# Side-chain swaps in a nanobody against a DUF4926 protein

The starting design was a 117-residue nanobody modelled against the strands and neighbouring loops of a DUF4926 domain-containing protein from Gammaproteobacteria. All structures and binding changes here were computed, not measured in the lab.

Target sequence: MCLGCFKSLREYDVVKVITEVKEQPKIEIGDIGTILLIFNNGEAFEVENILNNGDTKWQSTLTRKQIKWVKASE

Starting nanobody: QVQLQESGGGLVQPGGSLRLSCAASGFTSEILAMRWYRQAPGEEREFVAFIESGSGRTNYADSVKGRFTISRDNGKNTLYLQMNSLKPEDTAVYFCVALATDNGISWGQGTQVTVSS

Predicted structure:
């Protein structure tokens, strides 16, 4: 049993993309993102991946199964 | 019946400007944020701009920073995209997207923007 797989996610938590995101090839498995919003009864997550220079590489709505918790917000 | 209705698209010369509008209606929960996406012929959908309802926080794709501005009307569920310094590369169908507490993600039908001489 993977206890981290069932962790409740919070706004501004850092997550990793763990599945292919259909029709959005800029989103790559392994990408790190920050949760901006949680909605749709906790099943939808707006996630932003920001490059080191502060520019947004991508921003999209992902499901719980497409992401894995990495760390809490600072 | 949730509806997102885009308008303001059209044909414009390079270097020109357009202002897109999106009117939201029929939502039964709070709209937390709204986005613009675009899709050029033969390409996949691309993030353009995002605005969060409460904070007013905005994000933009690199390709449009400094040229496009997302905004909302006070007290209305109307979203805008001011597009300046338009380039042929901006040619696409532009979609309004709303993120709502209990309605989830909703998409408009799109409005065509064509930048051509």
């Amino acid at each position: 049993m993977c206890l981290g797989c069932f962790k409740s996610l919070r706004e501004y938590d850092v997550v990793k993309v763990i599945t292919e995101v259909k029709e959005q090839p800029k989103i790559e498995i392994g990408d790190i993102g920050t949760i901006l919003l949680i909605f749709n009864n906790g099943e939808a997550f707006e996630v932003e991946n920001i490059l080191n220079n502060g520019d947004t590489k991508w921003q999209s709505t992902l499901t719980r199964k497409q992401i894995k918790w990495v760390k809490a917000s600072e | 019946q949730v509806q997102l209705q885009e308008s303001g698209g059209g044909l414009v010369q390079p270097g020109g400007s357009l202002r897109l509008s999106c009117a939201a209606s029929g939502f039964t929960s709070e709209i937390l944020a709204m986005r613009w996406y675009r899709q050029a012929p033969g390409e996949e959908r691309e993030f353009v701009a995002f605005i969060e309802s409460g904070s007013g926080r905005t994000n933009y794709a690199d390709s449009v920073k400094g040229r496009f501005t997302i905004s909302r009307d006070n007290g209305k569920n109307t979203l805008y995209l001011q597009m300046n310094s338009l380039k042929p590369e901006d040619t696409a169908v532009y979609f309004c997207v709303a993120l709502a507490t209990d309605n989830g993600i909703s998409w408009g039908q799109g409005t065509q923007v064509t930048v051509s001489s």

Numbering runs sequentially along each chain, without an antibody scheme.

The binder's Leu32 (CDR1) and Leu99 (CDR3) rested on target Phe39, while its Phe50 and Glu52 (CDR2) covered target Leu37. Beside this hydrophobic patch, binder Arg35 made a salt bridge with target Glu46 and a hydrogen bond to target Thr61. From the nanobody framework, Tyr37 and Phe47 met target Gln59, and Arg45 paired with target Glu23.

Each candidate was built on and compared with the working design, the best one so far.

## Candidate 1: F50L

F50L reduced predicted target engagement relative to the starting design. Binder Phe50 had lain against target Leu37, Glu46 and Gln59, and the leucine variant could not be placed reliably. Leucine is hydrophobic too, so the ring's size or flatness may have mattered.

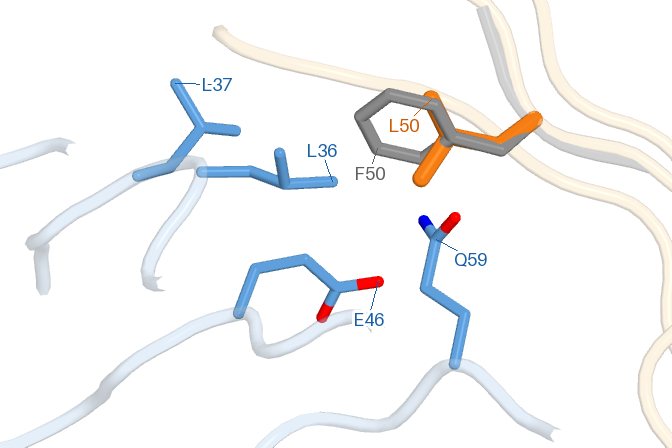
F50L overlaid on the earlier pose, with the old side chain gray, the new one orange, and target Leu36, Leu37, Glu46 and Gln59 blue. Only one of the repeated predictions is pictured each time, with dashes for its possible hydrogen bonds; a bond that most other predictions lack is treated as absent in the text.

## Candidate 2: F50D

For predicted binding, F50D was detrimental, and no dependable pose emerged. Aspartate would take the ring away from target Leu37 and put a negative charge near target Glu46, both plausible costs.

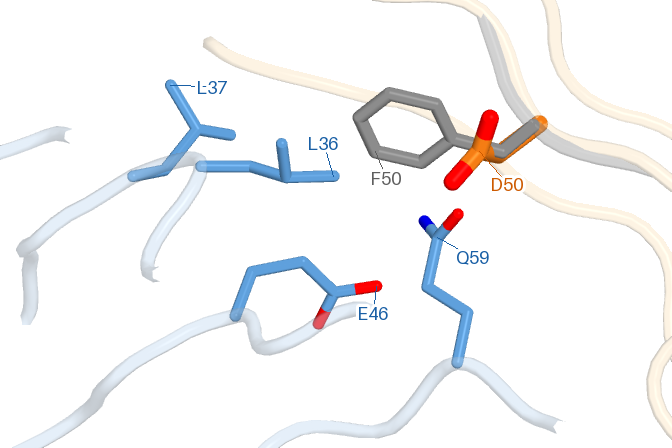
F50D on the earlier pose, with target Leu36, Leu37, Glu46 and Gln59.

## Candidate 3: T101I

Swapped into the working design, T101I impaired modelled binding. Thr101 in CDR3 had shared a backbone-to-backbone hydrogen bond with target Asn40. Isoleucine has the same backbone groups, so its bulk or missing hydroxyl may have disturbed the loop, though the pose was too uncertain to tell.

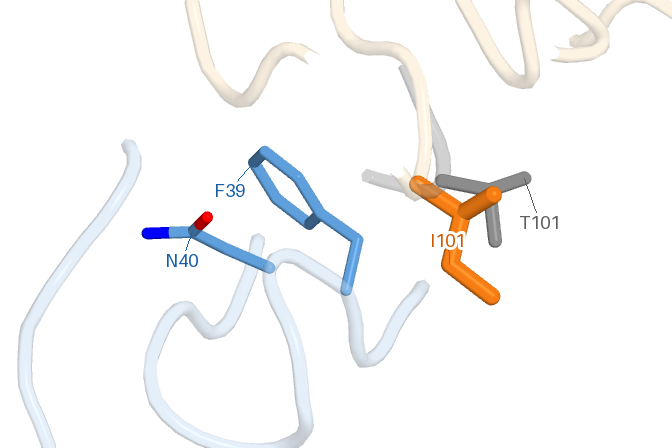
T101I on the earlier pose, with target Phe39 and Asn40.

## Candidate 4: A100L/G104A

Once A100L/G104A was made, the binder was expected to grip more loosely. Both small CDR3 residues had only grazed target Phe39 and Asn40, and enlarging them left no convincing pose. Crowding at either position could have been responsible.

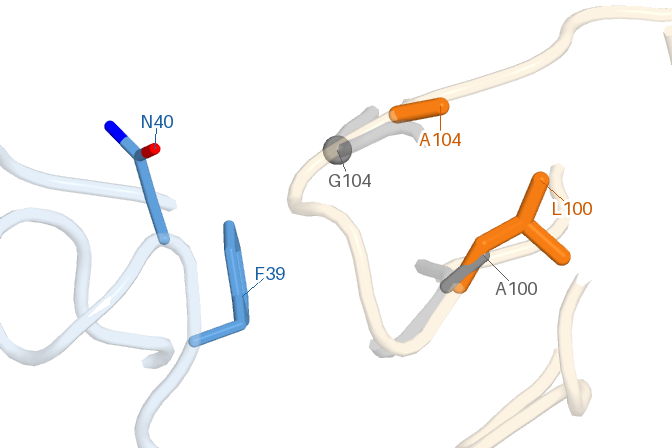
A100L/G104A with target Phe39 and Asn40.

## Candidate 5: L99N

The L99N variant was predicted to bind worse. Binder Leu99 had touched target Phe39 and Glu46, whereas the variant's placement was uncertain. Asparagine is similar in size but polar, and probably suited the aromatic ring less well.

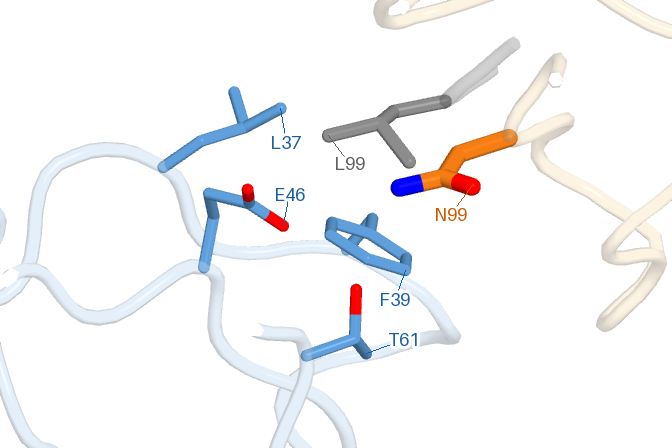
L99N with target Leu37, Phe39, Glu46 and Thr61.

## Candidate 6: F50Y/I105A

When the binder took on F50Y/I105A, its computed engagement was impaired. One swap added a hydroxyl to the ring facing target Leu37, Glu46 and Gln59; the other shortened a CDR3 side chain that had brushed target Phe39 and Thr61. No reliable pose resulted, and this candidate could not separate their effects.

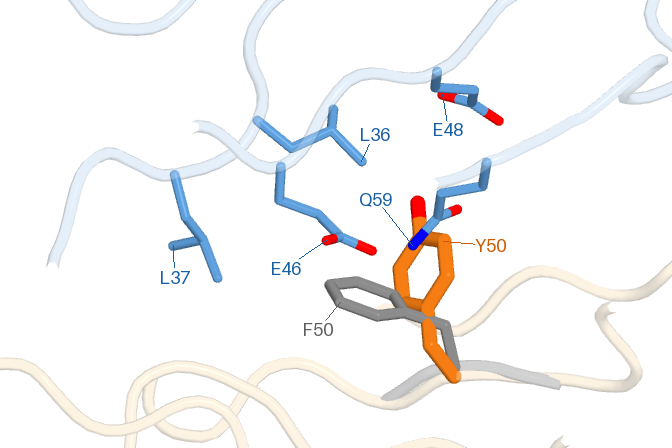
F50Y on the earlier pose, with target Leu36, Leu37, Glu46, Glu48 and Gln59.

## Candidate 7: E52F

E52F left predicted engagement comparable to the working design's. In CDR2, Glu52 had leaned on target Leu37, and phenylalanine reached target Leu36 as well. Binder Leu32 and Leu99 gained contact with target Leu37 while binder Phe50 lost it, and binder Asp62 gained a hydrogen bond to the target's Thr56 backbone. The packing seemed mostly redistributed, and the swap was not kept.

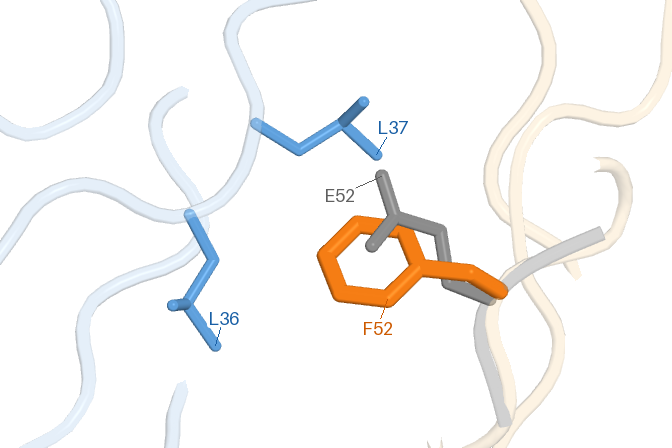
E52F with target Leu36 and Leu37.

## Candidate 8: D102N/G104Q

For modelled binding, D102N/G104Q was harmful. In CDR3, Asp102 had skimmed target Asn40 and Asn41, and Gly104 target Phe39 and Asn40. The variant lacked a clear pose, leaving either the lost charge or the lost glycine as a possible cause.

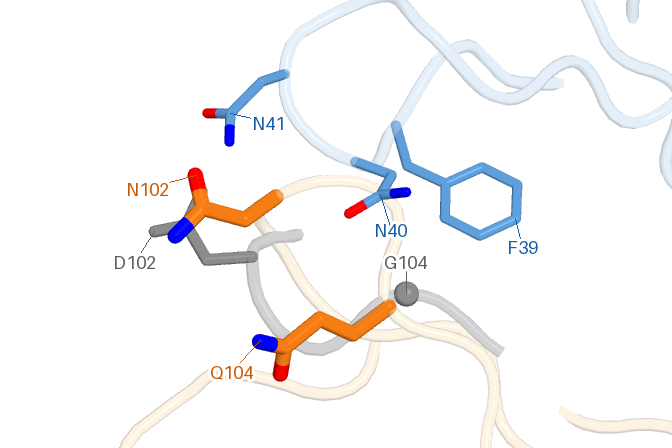
D102N/G104Q on the earlier pose, with target Phe39, Asn40 and Asn41.

## Candidate 9: L32P/L99G

Introduced into the working design, L32P/L99G weakened predicted binding. Both binder leucines covering target Phe39 were gone, and the complex could not be modelled confidently. Lost hydrophobic contact was a likely reason, although proline and glycine can also reshape loops.

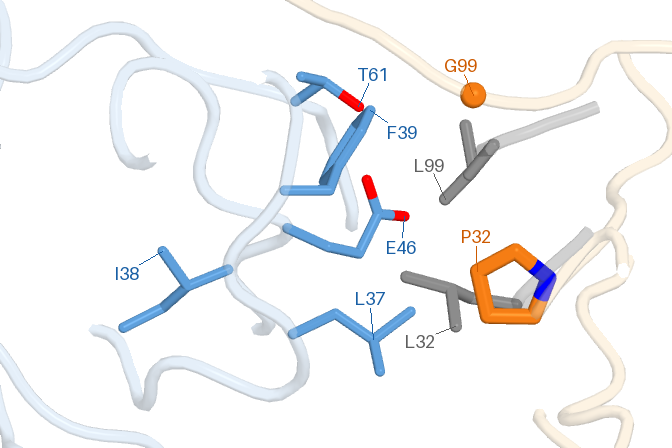
L32P/L99G on the earlier pose, with target Leu37, Ile38, Phe39, Glu46 and Thr61.

## Candidate 10: F50Y

With F50Y alone, the binder was expected to hold the target more loosely, and its placement was again doubtful. The hydroxyl was thus unfavorable even without I105A. Perhaps there was no room for it against target Leu37, Glu46 and Gln59, or burying it cost too much.

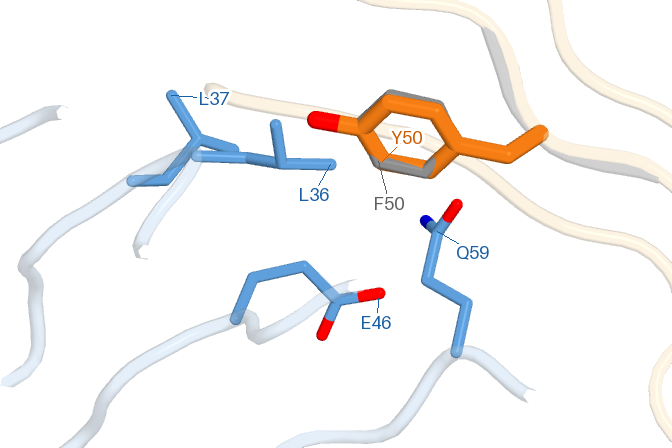
F50Y on the earlier pose, with target Leu36, Leu37, Glu46 and Gln59.

## Candidate 11: G104N

The G104N variant bound worse in the prediction, with no settled pose. Binder Gly104 had made only glancing contact with target Phe39 and Asn40, yet every candidate replacing it had lost ground. CDR3 may have needed glycine's small size or backbone freedom.

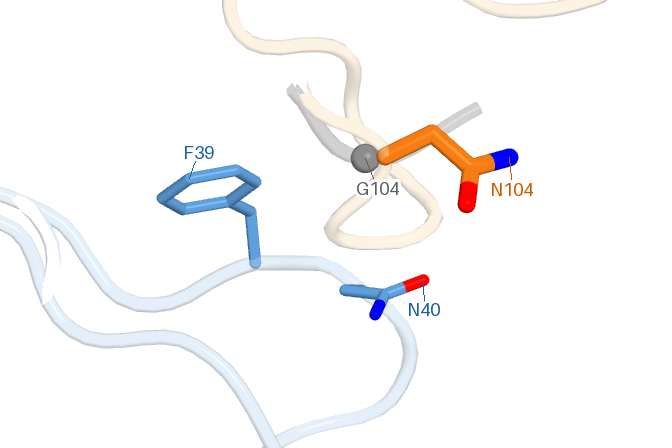
G104N on the earlier pose, with target Phe39 and Asn40.

## Candidate 12: L99R

When the binder took on L99R, its predicted engagement suffered. Arginine might have paired with target Glu46, but no trustworthy pose supported that. As with asparagine, a polar group probably served target Phe39 poorly. The starting nanobody remained the working design.

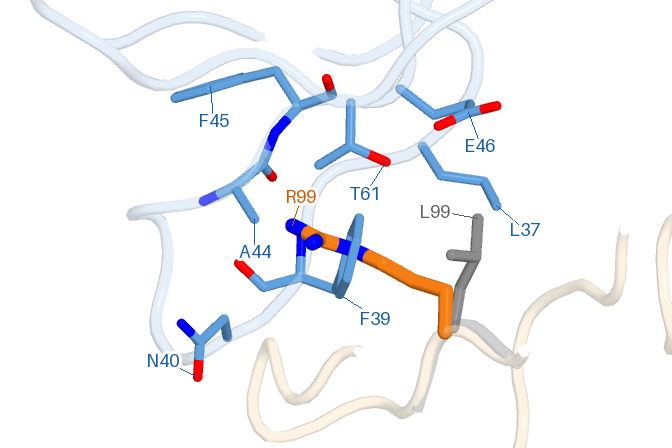
L99R on the earlier pose, with target Leu37, Phe39, Asn40, Ala44, Phe45, Glu46 and Thr61.

## Candidate 13: N103L

N103L improved predicted engagement and was carried forward. Asn103 in CDR3 had lacked a consistent partner, whereas leucine settled on target Ala44, whose methyl group suits a nonpolar neighbour.

The pose also shifted. Binder Arg57 gained a salt bridge with target Glu11 and contact with target Leu37, and binder Asn59 reached target Leu36. The binder's Phe50, Asp62 and Leu99 stopped packing against target Gln59, Asp55 and Glu46, respectively. The benefit may have come from this reseating as well as the leucine's own contact.

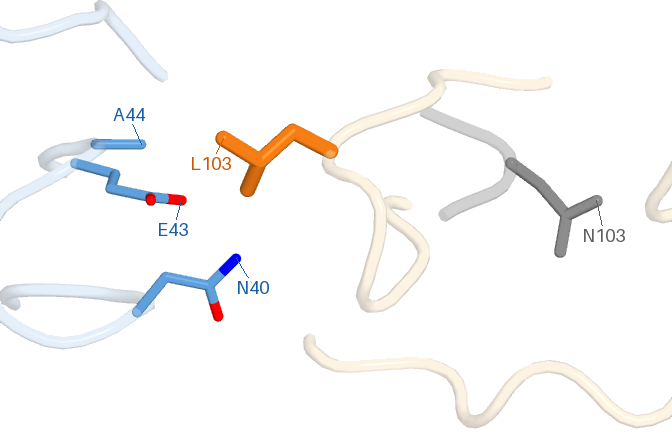
N103L with the old binder overlaid on the new pose, beside target Asn40, Glu43 and Ala44.

## Candidate 14: F50E/L99I

For predicted binding, F50E/L99I was severely detrimental. Binder Phe50 had been covering target Leu37, Phe39 and Glu46, and binder Leu99 target Phe39 and Thr61. The variant had no credible pose. Repulsion from target Glu46 was plausible, but isoleucine's different branching could also have contributed.

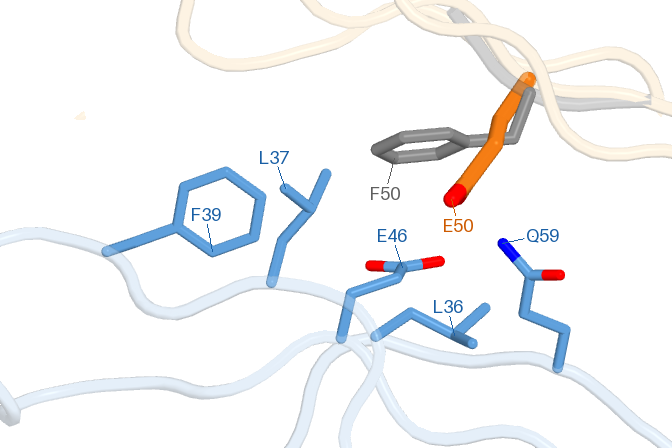
F50E on the earlier pose, with target Leu36, Leu37, Phe39, Glu46 and Gln59.

## Candidate 15: T101S/I105F

Swapped into the working design, T101S/I105F greatly boosted modelled binding, and both CDR3 swaps were kept. Binder Ser101 preserved the backbone hydrogen bond to target Asn40 and, unlike the earlier isoleucine, was small and polar. Binder Ile105 had made no steady contact in the working design, but phenylalanine reached target Thr61. The ring may have filled spare space, though neither swap was tested alone.

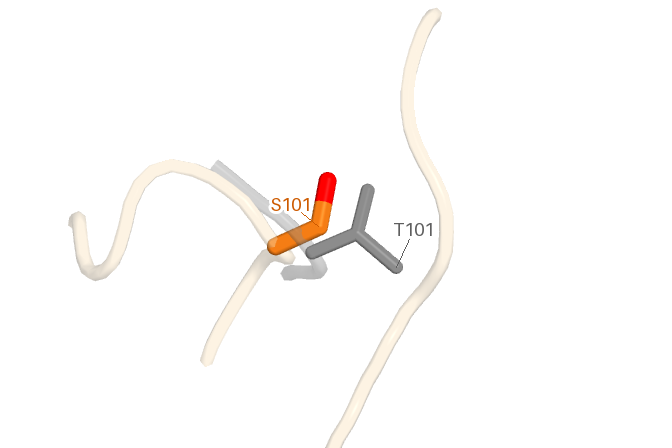
T101S, with no target residue near enough to draw.

## Candidate 16: R35N/L103W

Once R35N/L103W was made, the binder was expected to grip far more loosely. In CDR1, the short, neutral Asn35 scarcely reached target Glu46 and Thr61, losing arginine's salt bridge and hydrogen bond. Binder Trp103 kept leucine's contacts with target Glu43 and Ala44 and added target Thr63. Among other changes, binder Asn59 lost its hydrogen bond to target Glu48. The missing charge pair seemed the likeliest cause, but the tryptophan could not be cleared.

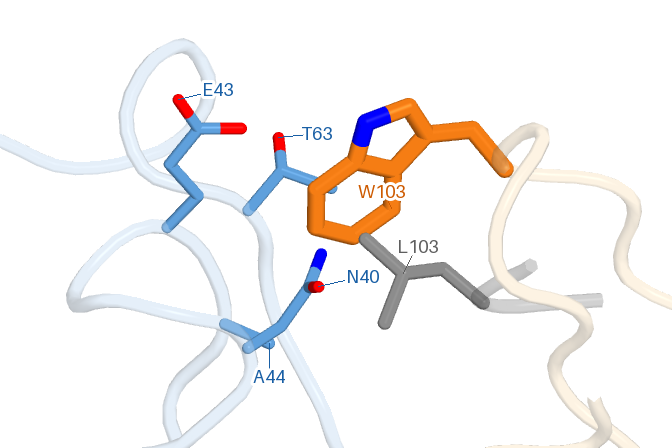
L103W with target Asn40, Glu43, Ala44 and Thr63.

## Candidate 17: S53V

The S53V variant was predicted to bind better and became the working design. Neither side chain at this CDR2 position touched the target consistently, so direct contact did not explain the gain.

Elsewhere, binder Arg35 added a hydrogen bond to the target's Gln59 backbone and contact with its Ser60, and binder Leu32 reached target Asn40. Binder Glu44 left target Pro25, and hydrogen bonds from binder Asn59 and Ser101 to target Glu48 and Asn40, respectively, disappeared. Valine may have acted indirectly through loop shape.

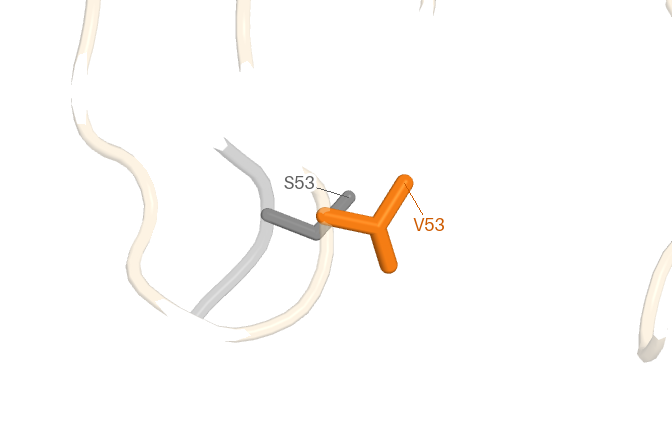
S53V, with no target residue near enough to draw.

## The resulting design

The best design overall carried S53V/T101S/N103L/I105F. It was predicted to bind far better than the start, with a confidently modelled interface in which binder Phe105 now lay against target Glu23.

Final nanobody: QVQLQESGGGLVQPGGSLRLSCAASGFTSEILAMRWYRQAPGEEREFVAFIEVGSGRTNYADSVKGRFTISRDNGKNTLYLQMNSLKPEDTAVYFCVALASDLGFSWGQGTQVTVSS

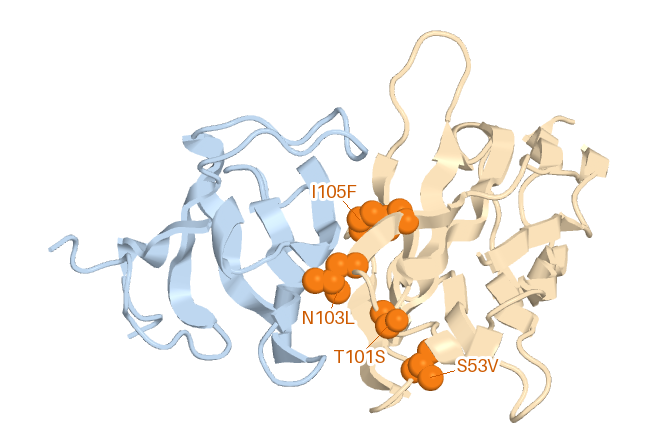
The final complex, with the target pale blue, the binder pale orange and the side chains changed from the start as orange spheres.

## What this target wants from a binder

The predictions favored hydrophobic cover over target Leu37 and Phe39, supplied by the binder's aromatic Phe50 and its leucines at 32 and 99. Alongside, they appeared to favor a long, positive side chain at binder position 35, pairing with target Glu46. Around that core, binder Tyr37, Phe47 and Asn59 held target Gln59, while binder Arg57 and the binder's own Glu46 formed salt bridges with target Glu11 and Lys26, respectively.

In CDR3, the predictions favored leucine at 103, glycine at 104, and serine at 101 together with phenylalanine at 105. In CDR2, they favored valine at 53 and accepted glutamate or phenylalanine at 52.

They argued against replacing binder Phe50, even with tyrosine, and against polar or charged residues at binder position 99, isoleucine at 101 and, less certainly, losing the arginine at 35.